Biochemist: The target is cytokinin riboside 5'-monophosphate phosphoribohydrolase from Legionella jordanis: MRSVAVFLSCQEIKNPVYLSAAEELGRCMAAKNIQLIYGGSSLGLMGNLARALLEKNGKVIGILTHHLREKELEQDGLSQLIFVDDIAQRLRCMRELADAFIAFPGGLGTMEELFNAWNEIRLGLCNKKLGLLNINGYYTPFLEFIAHMHEHGFVSLENKEKLIVAQQVETLLDLIF

The starting minibinder is: MKRLKRRLRRALIRLIRRVFKARARRNYPEYYHGPWVVLDPEEGNAELYRQYRRAVRAVNRLVD

Co-folded model of the target and the binder:
């Protein structure tokens, strides 16, 4: 069974564009028999993604740390729970378990996970695919800044191209597998 | 008052996770993978998984 670690927010995002995309990602992963690996929360986009998979009898692995956000609640019905000590161990666990990574629209925690995975790929510590889901152009300003980094010589073209970008869920899943 | 309950919930959940990680490592070493531990409701540690979830749900009710 193939697996994908998804970096995304547990914040309550009301915008239907991101909610629908999270649900679509869960449905597409279930249809393709792709296992989800994520942070284990029942809240926000995390919860919407996990429940979409679970409702279709998909497999969902939650990776839980000792560092709880004040309002974090665990998702019921997870296929596995994995206890790690901190965020660094979570990314290492995701690297060991997942066949690929996807960054969903998110905030600072999502960006931390994205850059940690991307940098590990740059350093040759991981050869797995890293996708960026640019729903509704959410990441377009970020991609412009990455291009700016390249223009100024701080990011090689080779490393820039290791980030696989798509605007649609199914397109991205096809590109990373 | 609500802030204190949230702080207590977090402390209790951290303790529960530490206790159940230790129990899982001791009683189900085949699920120990380096610095992390796996609980699975379809495997030999299924009862430990269910006990963990019950403990977490009980603590979460403290903030309701």
């Amino acid at each position: 069974m193939r697996s994908v670690a998804v970096f995304l927010s547990c914040q309550e995002i009301k915008n239907p564009v991101y909610l629908s995309a999270a649900e679509e990602l869960g449905r597409c992963m279930a249809a393709k028999n792709i296992q989800l690996i994520y942070g284990g929360s029942s809240l926000g986009l995390m919860g919407n993604l996990a429940r979409a998979l679970l409702e279709k009898n998909g497999k969902v692995i939650g990776i839980l740390t000792h560092h709880l956000r004040e309002k974090e609640l665990e998702q019921d019905g997870l296929s596995q729970l994995i206890f790690v000590d901190d965020i660094a161990q979570r990314l290492r666990c995701m690297r060991e378990l997942a066949d690929a990574f996807i960054a969903f629209p998110g905030g600072l925690g999502t960006m931390e996970e994205l850059f940690n995975a991307w940098n590990e790929i740059r350093l040759g510590l991981c050869n797995k695919k890293l996708g960026l889901l640019n729903i509704n152009g959410y990441y377009t300003p970020f991609l412009e800044f990455i291009a700016h980094m390249h223009e100024h010589g701080f990011v090689s073209l080779e490393n820039k191209e290791k980030l696989i970008v798509a605007q649609q869920v199914e397109t991205l899943l096809d590109l990373i597998f | 008052m609500k802030r204190l309950k949230r702080r207590l919930r977090r402390a209790l959940i951290r303790l529960i996770r530490r206790v159940f990680k230790a129990r899982a490592r001791r009683n189900y070493p085949e699920y120990y993978h380096g610095p992390w531990v796996v609980l699975d409701p379809e495997e030999g540690n299924a009862e430990l998984y269910r006990q963990y979830r019950r403990a977490v749900r009980a603590v979460n009710r403290l903030v309701d």

How does it sit?

Structural biologist: Binder Val37 and Leu39 pair backbone to backbone with the target strand at Phe83 and Leu81, while binder Trp36 lies against a target helix. The binder's two helices offer arginines to an acidic target loop bearing Glu70, Glu74 and Asp76. All structures and binding effects here are computed, not measured.

Biochemist: Take arginine 17 to phenylalanine. The arginine touches target Leu64, Thr65 and Leu68 and salt-bridges Glu74. Where is this variant predicted to stand?

Structural biologist: Behind the starting design, which remains the incumbent. No reliable pose emerges; losing the salt bridge may go uncompensated here.

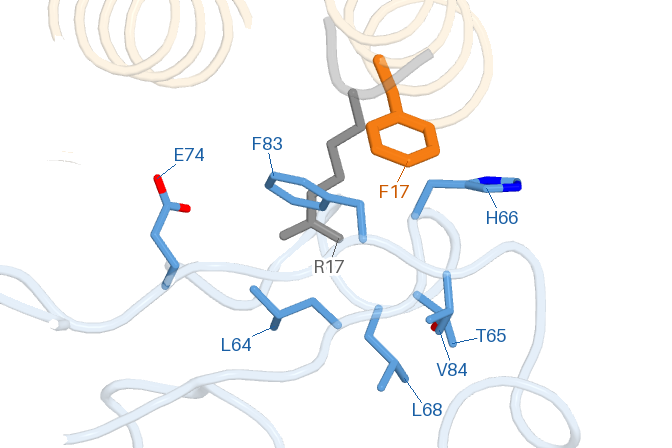
Arginine 17 to phenylalanine near target Leu64 and Glu74, with the old side chain gray, the new orange and target residues blue. These views use one predicted model apiece and draw its polar contacts as dashes; the description keeps to bonds found in a majority of the models.

Biochemist: Repeat that, adding aspartate 40 to asparagine and proline 41 to arginine. Asp40 hydrogen-bonds target Gln80; Pro41 grazes Leu78 and Ser79. Is predicted binding gained or reduced?

Structural biologist: Gained, making this the incumbent. Phe17 nestles against target Leu64, His66 and Phe83, and Asn40 keeps the Gln80 bond. Arg41 bonds to the backbone of target Gly77, Leu78 and Ser79. Unlike proline it has a backbone NH, so it may extend the strand pairing, though its contribution isn't isolated.

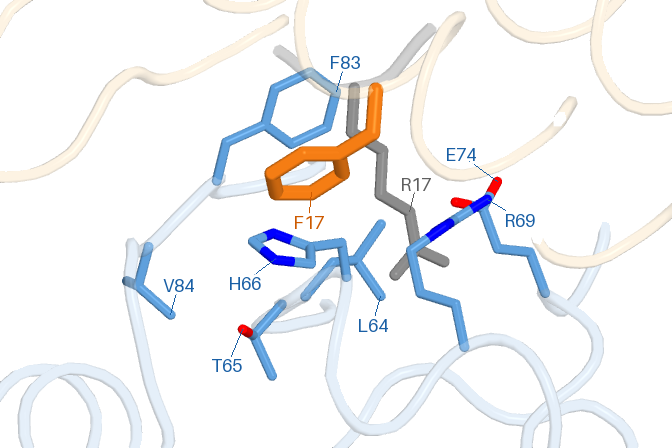
Arginine 17 to phenylalanine near target Leu64, His66 and Phe83.

Biochemist: Try isoleucine 13 to leucine, valine 37 to isoleucine and tyrosine 49 to phenylalanine. These contact target Arg69, Phe83, and Leu78 and Leu81, respectively. How does modelled binding change?

Structural biologist: It erodes sharply, with no dependable pose. Removing Tyr49's hydroxyl, which bonds to the target Leu78 backbone, is one possible cause.

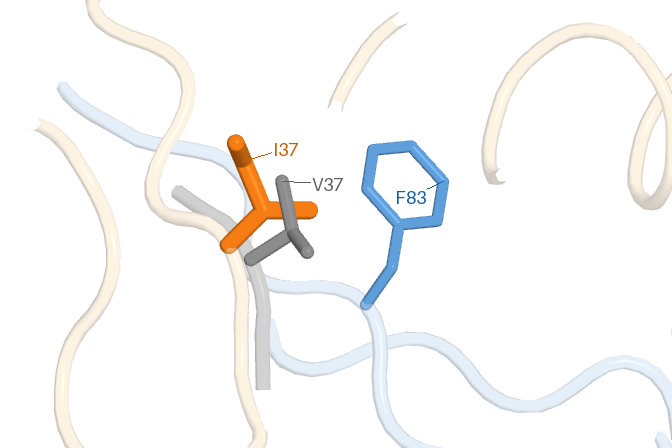
Valine 37 to isoleucine beside target Phe83.

Biochemist: Lysine 21 touches target Phe83 and salt-bridges Asp85. Where does lysine 21 to arginine rank in the predictions?

Structural biologist: Ahead, and it is kept. Both contacts persist, and binder Trp36 gains a hydrogen bond to target Gln89. Arginine's broad, flat charged group may suit an aromatic ring and neighboring carboxylate better.

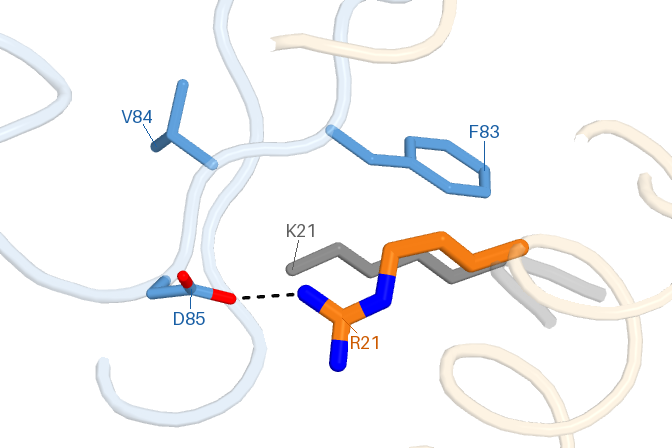
Lysine 21 to arginine beside target Phe83 and Asp85.

Biochemist: Consider tyrosine 31 to histidine, proline 35 to aspartate and valine 56 to leucine. Only Pro35 reaches the target, brushing Arg92. Predicted gain or reduction?

Structural biologist: A large reduction. Asp35 salt-bridges target Arg92 and Leu56 brushes Glu74, but binder Arg57 loses target Asp76. A new salt bridge apparently guarantees nothing.

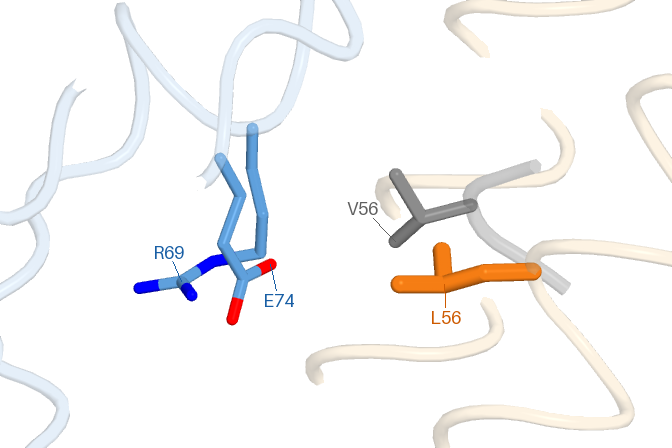
Valine 56 to leucine near target Arg69 and Glu74.

Biochemist: Next come arginine 10 to lysine, tyrosine 52 to glutamine and arginine 57 to leucine. The arginines pair with target Glu70 and Asp76; Tyr52 bonds Glu74 and covers Leu81 and Phe83. What is the expected effect?

Structural biologist: Binding erodes badly, and the pose is uncertain. Giving up an aromatic ring and a positive charge together probably costs too much.

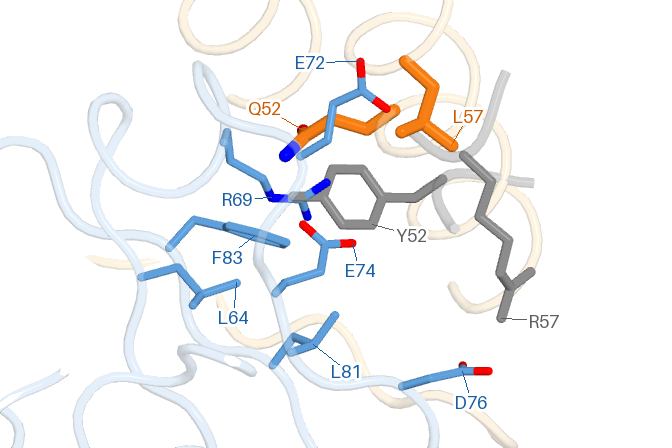
Tyrosine 52 to glutamine and arginine 57 to leucine near target Glu74, Asp76 and Phe83.

Biochemist: Combine proline 35 to aspartate and valine 56 to leucine with tyrosine 52 to phenylalanine, starting from those same contacts. Where is this predicted to stand?

Structural biologist: Ahead; all three carry forward. Asp35 pairs with target Arg92, Leu56 skims Leu64 and Leu73, and Phe52 still covers Leu81 and Phe83 without bonding Glu74. The ring seems to matter more than the hydroxyl. The earlier setback with Asp35 and Leu56 could reflect His31, the retained Tyr52, or both.

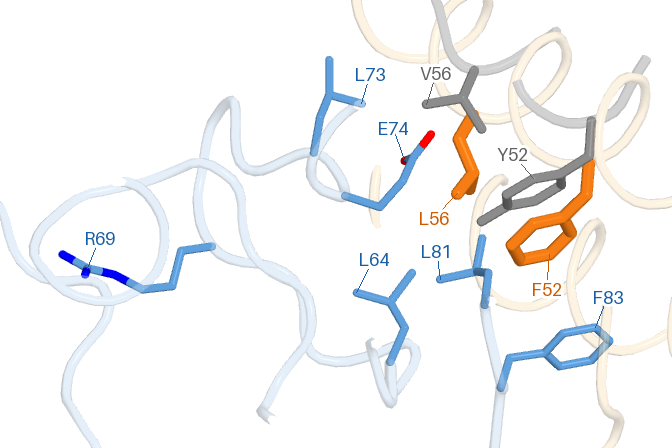
Tyrosine 52 to phenylalanine and valine 56 to leucine near target Leu64, Leu81 and Phe83.

Biochemist: Now phenylalanine 17 to tyrosine, arginine 21 to lysine, arginine 41 to proline and asparagine 60 to arginine. The first three hold the target around Leu64, Asp85 and Ser79; Asn60 grazes Lys71. Is computed binding gained or reduced?

Structural biologist: Greatly reduced, without a trustworthy pose. Lysine undoes an earlier gain and proline cannot donate a backbone hydrogen bond, so either could contribute.

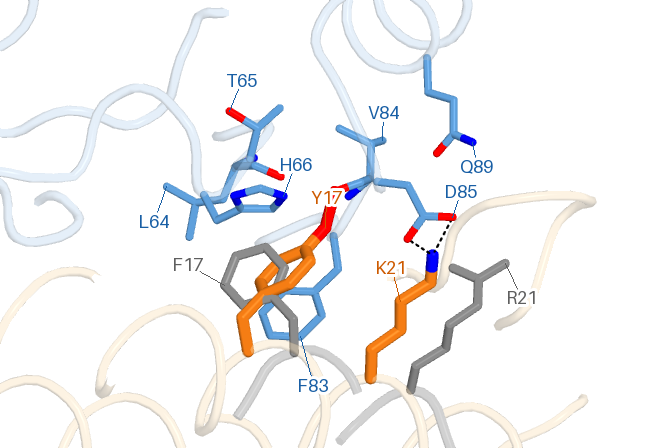
Phenylalanine 17 to tyrosine and arginine 21 to lysine near target His66, Phe83 and Asp85.

Biochemist: Take aspartate 35 to serine, valine 37 to isoleucine and phenylalanine 52 to methionine. Asp35 pairs with target Arg92, the others touch Phe83, and Phe52 also covers Leu81. What do the models say?

Structural biologist: Binding erodes steeply. The salt bridge disappears, Ile37 loses its backbone bond to target Phe83, and Met52 misses Leu81, suggesting a loosened hold on the strand.

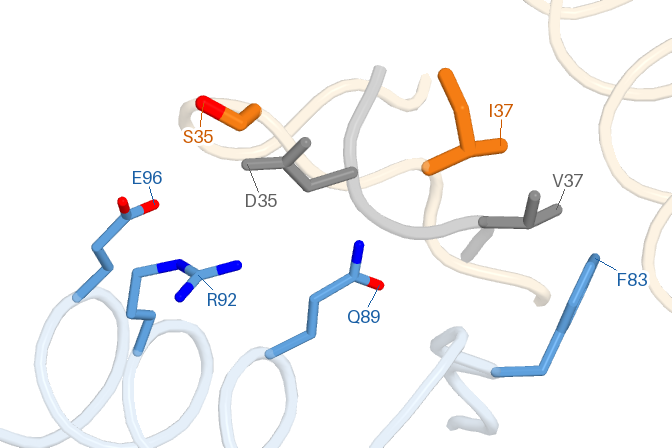
Valine 37 to isoleucine and aspartate 35 to serine near target Phe83 and Arg92.

Biochemist: Histidine 33 has no lasting target contact. Where does histidine 33 to alanine stand in the predictions?

Structural biologist: Behind the incumbent. Ala33 brushes target Leu97, while binder Asp35 leaves target Gln89, perhaps because the binder loop shifts.

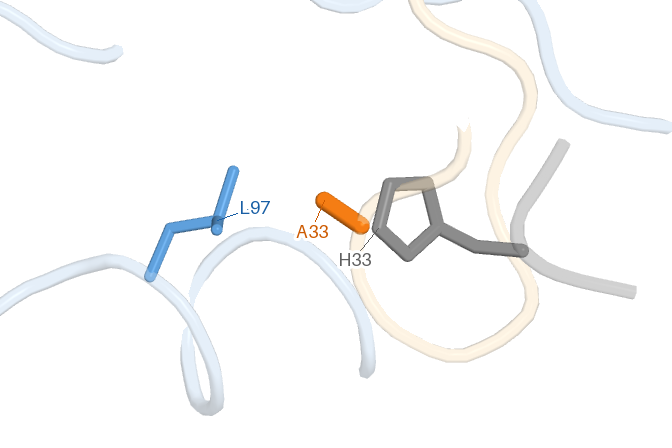
Histidine 33 to alanine near target Leu97, with the old binder laid onto the new pose.

Biochemist: Tyrosine 28 also lacks steady contact. Is predicted binding gained or reduced with tyrosine 28 to leucine?

Structural biologist: Reduced. Leu28 stays clear too, but binder Asp64 approaches the like-charged target Glu70. Any link is indirect.

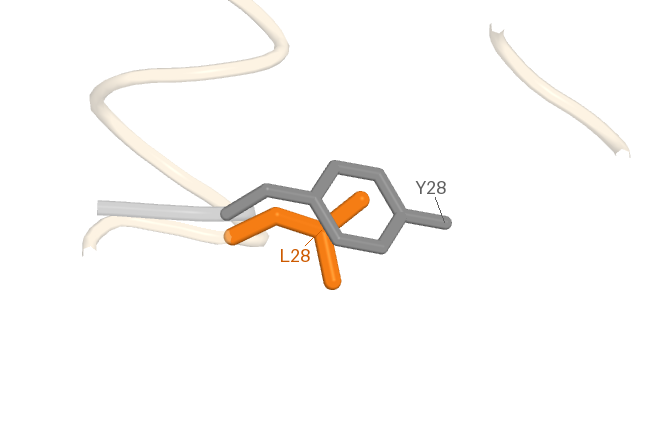
Tyrosine 28 to leucine, with no target residue close enough to draw.

Biochemist: How do lysine 5 to arginine, arginine 23 to tyrosine, glutamine 51 to glutamate and valine 59 to alanine change modelled binding? None of these helix positions steadily touches the target.

Structural biologist: They boost it, and all are kept. Elsewhere, binder Arg6 gains a salt bridge to target Glu70 and binder Val63 meets target Lys71. The substituted residues remain off the interface, so their contacts offer no explanation.

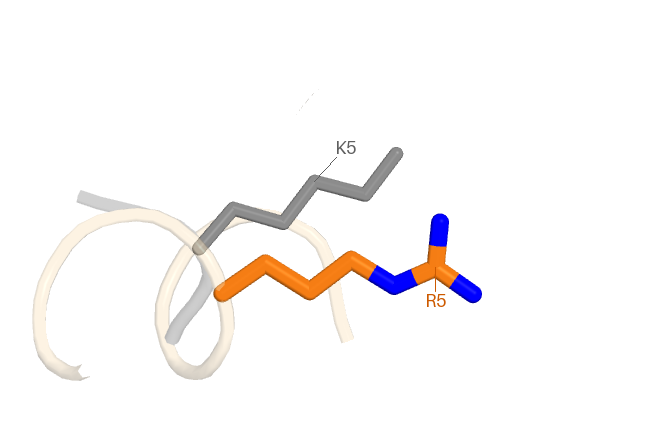
Lysine 5 to arginine, with no target residue close enough to draw.

Biochemist: Try leucine 39 to phenylalanine, arginine 57 to tryptophan and aspartate 64 to glutamate. Leu39 touches target Leu81 and Phe83, Arg57 now salt-bridges Glu74, and Asp64 skims Lys71. What is the predicted standing?

Structural biologist: Far behind. Trp57 forfeits the salt bridge, and binder Phe39, Phe20 and Val37 each lose a contact with target Phe83. The bulkier residue 39 may crowd the strand.

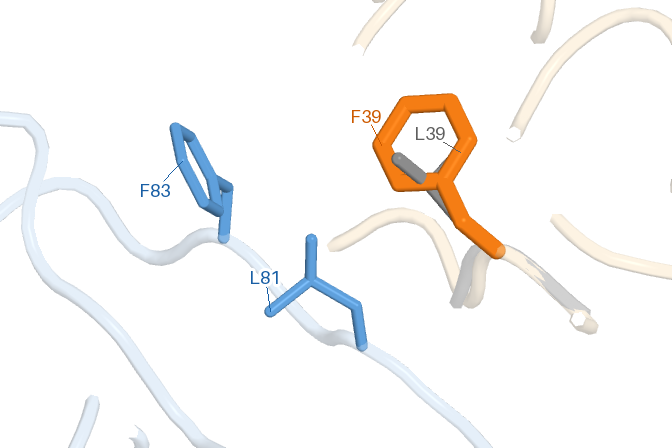
Leucine 39 to phenylalanine beside target Leu81 and Phe83.

Biochemist: Consider valine 37 to arginine, tyrosine 49 to glycine, phenylalanine 52 to histidine and leucine 56 to isoleucine. The first three cover target Leu81 and Phe83 between them; Leu56 skims nearby leucines. Expected gain or reduction?

Structural biologist: A severe reduction, with no settled pose. That greasy patch probably loses its nonpolar cover, and glycine may destabilize the binder helix.

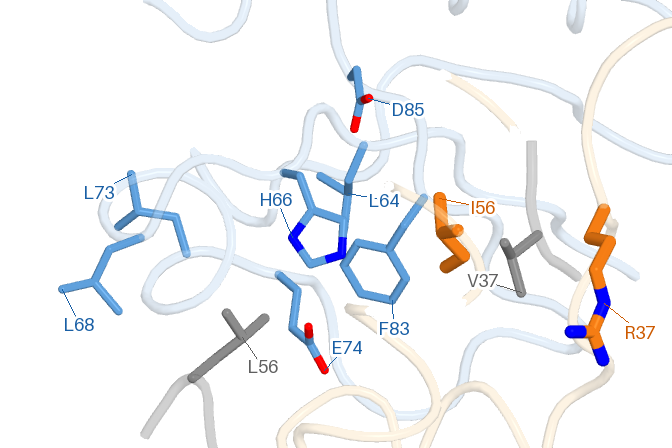
Valine 37 to arginine and leucine 56 to isoleucine near target Leu64, Leu73 and Phe83.

Biochemist: Next, valine 38 to alanine, asparagine 40 to aspartate, tyrosine 49 to serine and arginine 53 to methionine. These contact target Ile82, Gln80, Leu81, and both Glu74 and Asp76, respectively. How does computed binding respond?

Structural biologist: It erodes heavily, leaving the placement unclear. Smaller side chains and lost salt bridges could both be responsible.

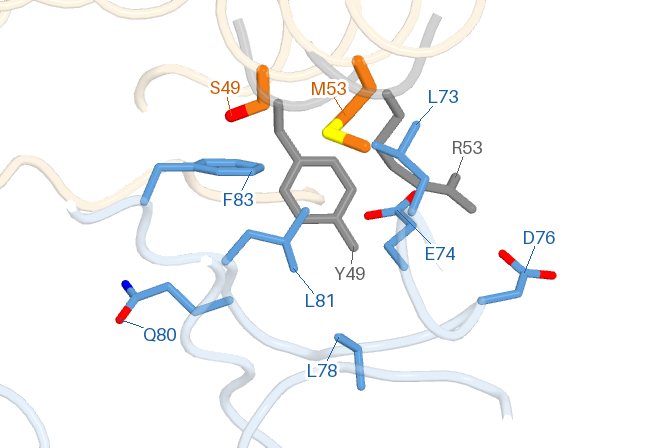
Arginine 53 to methionine and tyrosine 49 to serine near target Glu74, Asp76 and Leu81.

Biochemist: Arginine 9 bonds to the backbone of target Arg69 and rests against Glu70. Where is arginine 9 to tyrosine predicted to stand?

Structural biologist: Far behind. Tyr9 merely grazes that loop, and binder Asn60 loses its bond to target Lys71. The loop seems to suit a long, positive hydrogen-bond donor.

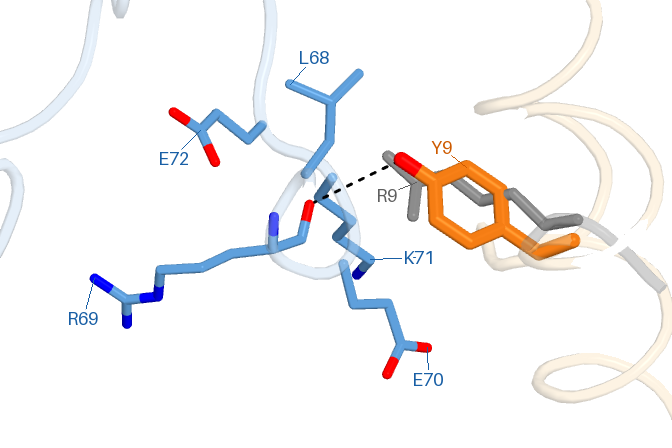
Arginine 9 to tyrosine beside target Arg69 and Glu70.

Biochemist: Which design is best overall?

Structural biologist: The variant that introduces Arg5, Tyr23, Glu51 and Ala59, predicted to bind far better than the start, with a confidently modelled interface: MKRLRRRLRRALIRLIFRVFRAYARRNYPEYYHGDWVVLNREEGNAELYREFRRALRAANRLVD

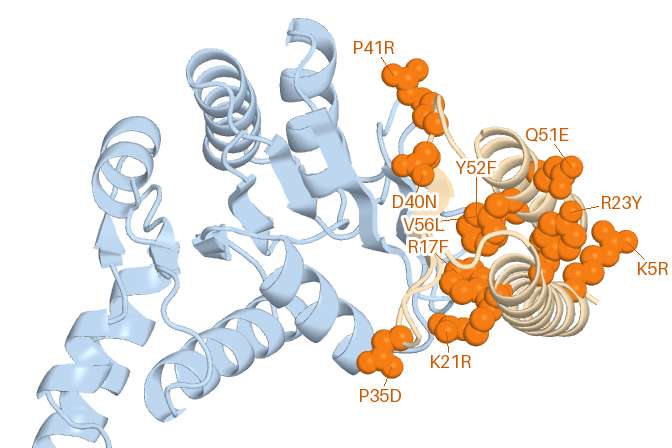
The final complex, target pale blue and binder pale orange, with side chains that differ from the start as orange spheres.

Biochemist: So what does this target want?

Structural biologist: The predictions favor backbone pairing through binder Val37, Leu39 and Arg41, with Phe17, Tyr49 and Phe52 covering the patch formed by target Leu64, Leu81 and Phe83. Phe17 succeeds only in designs that also carry Asn40 and Arg41. Binder Trp36 and Asp35 supply a large ring and a negative charge near target Arg92. Arginines at binder positions 6, 9, 53 and 57 suit the acidic loop, and Arg21 suits target Asp85.

The predictions disfavor enlarging binder residues 37 or 39, replacing Tyr49, stripping positive charge opposite that loop, or treating His33 and Tyr28 as dispensable. Evidence is most direct for positions 9, 21, 28 and 33; the rest leans on combined substitutions.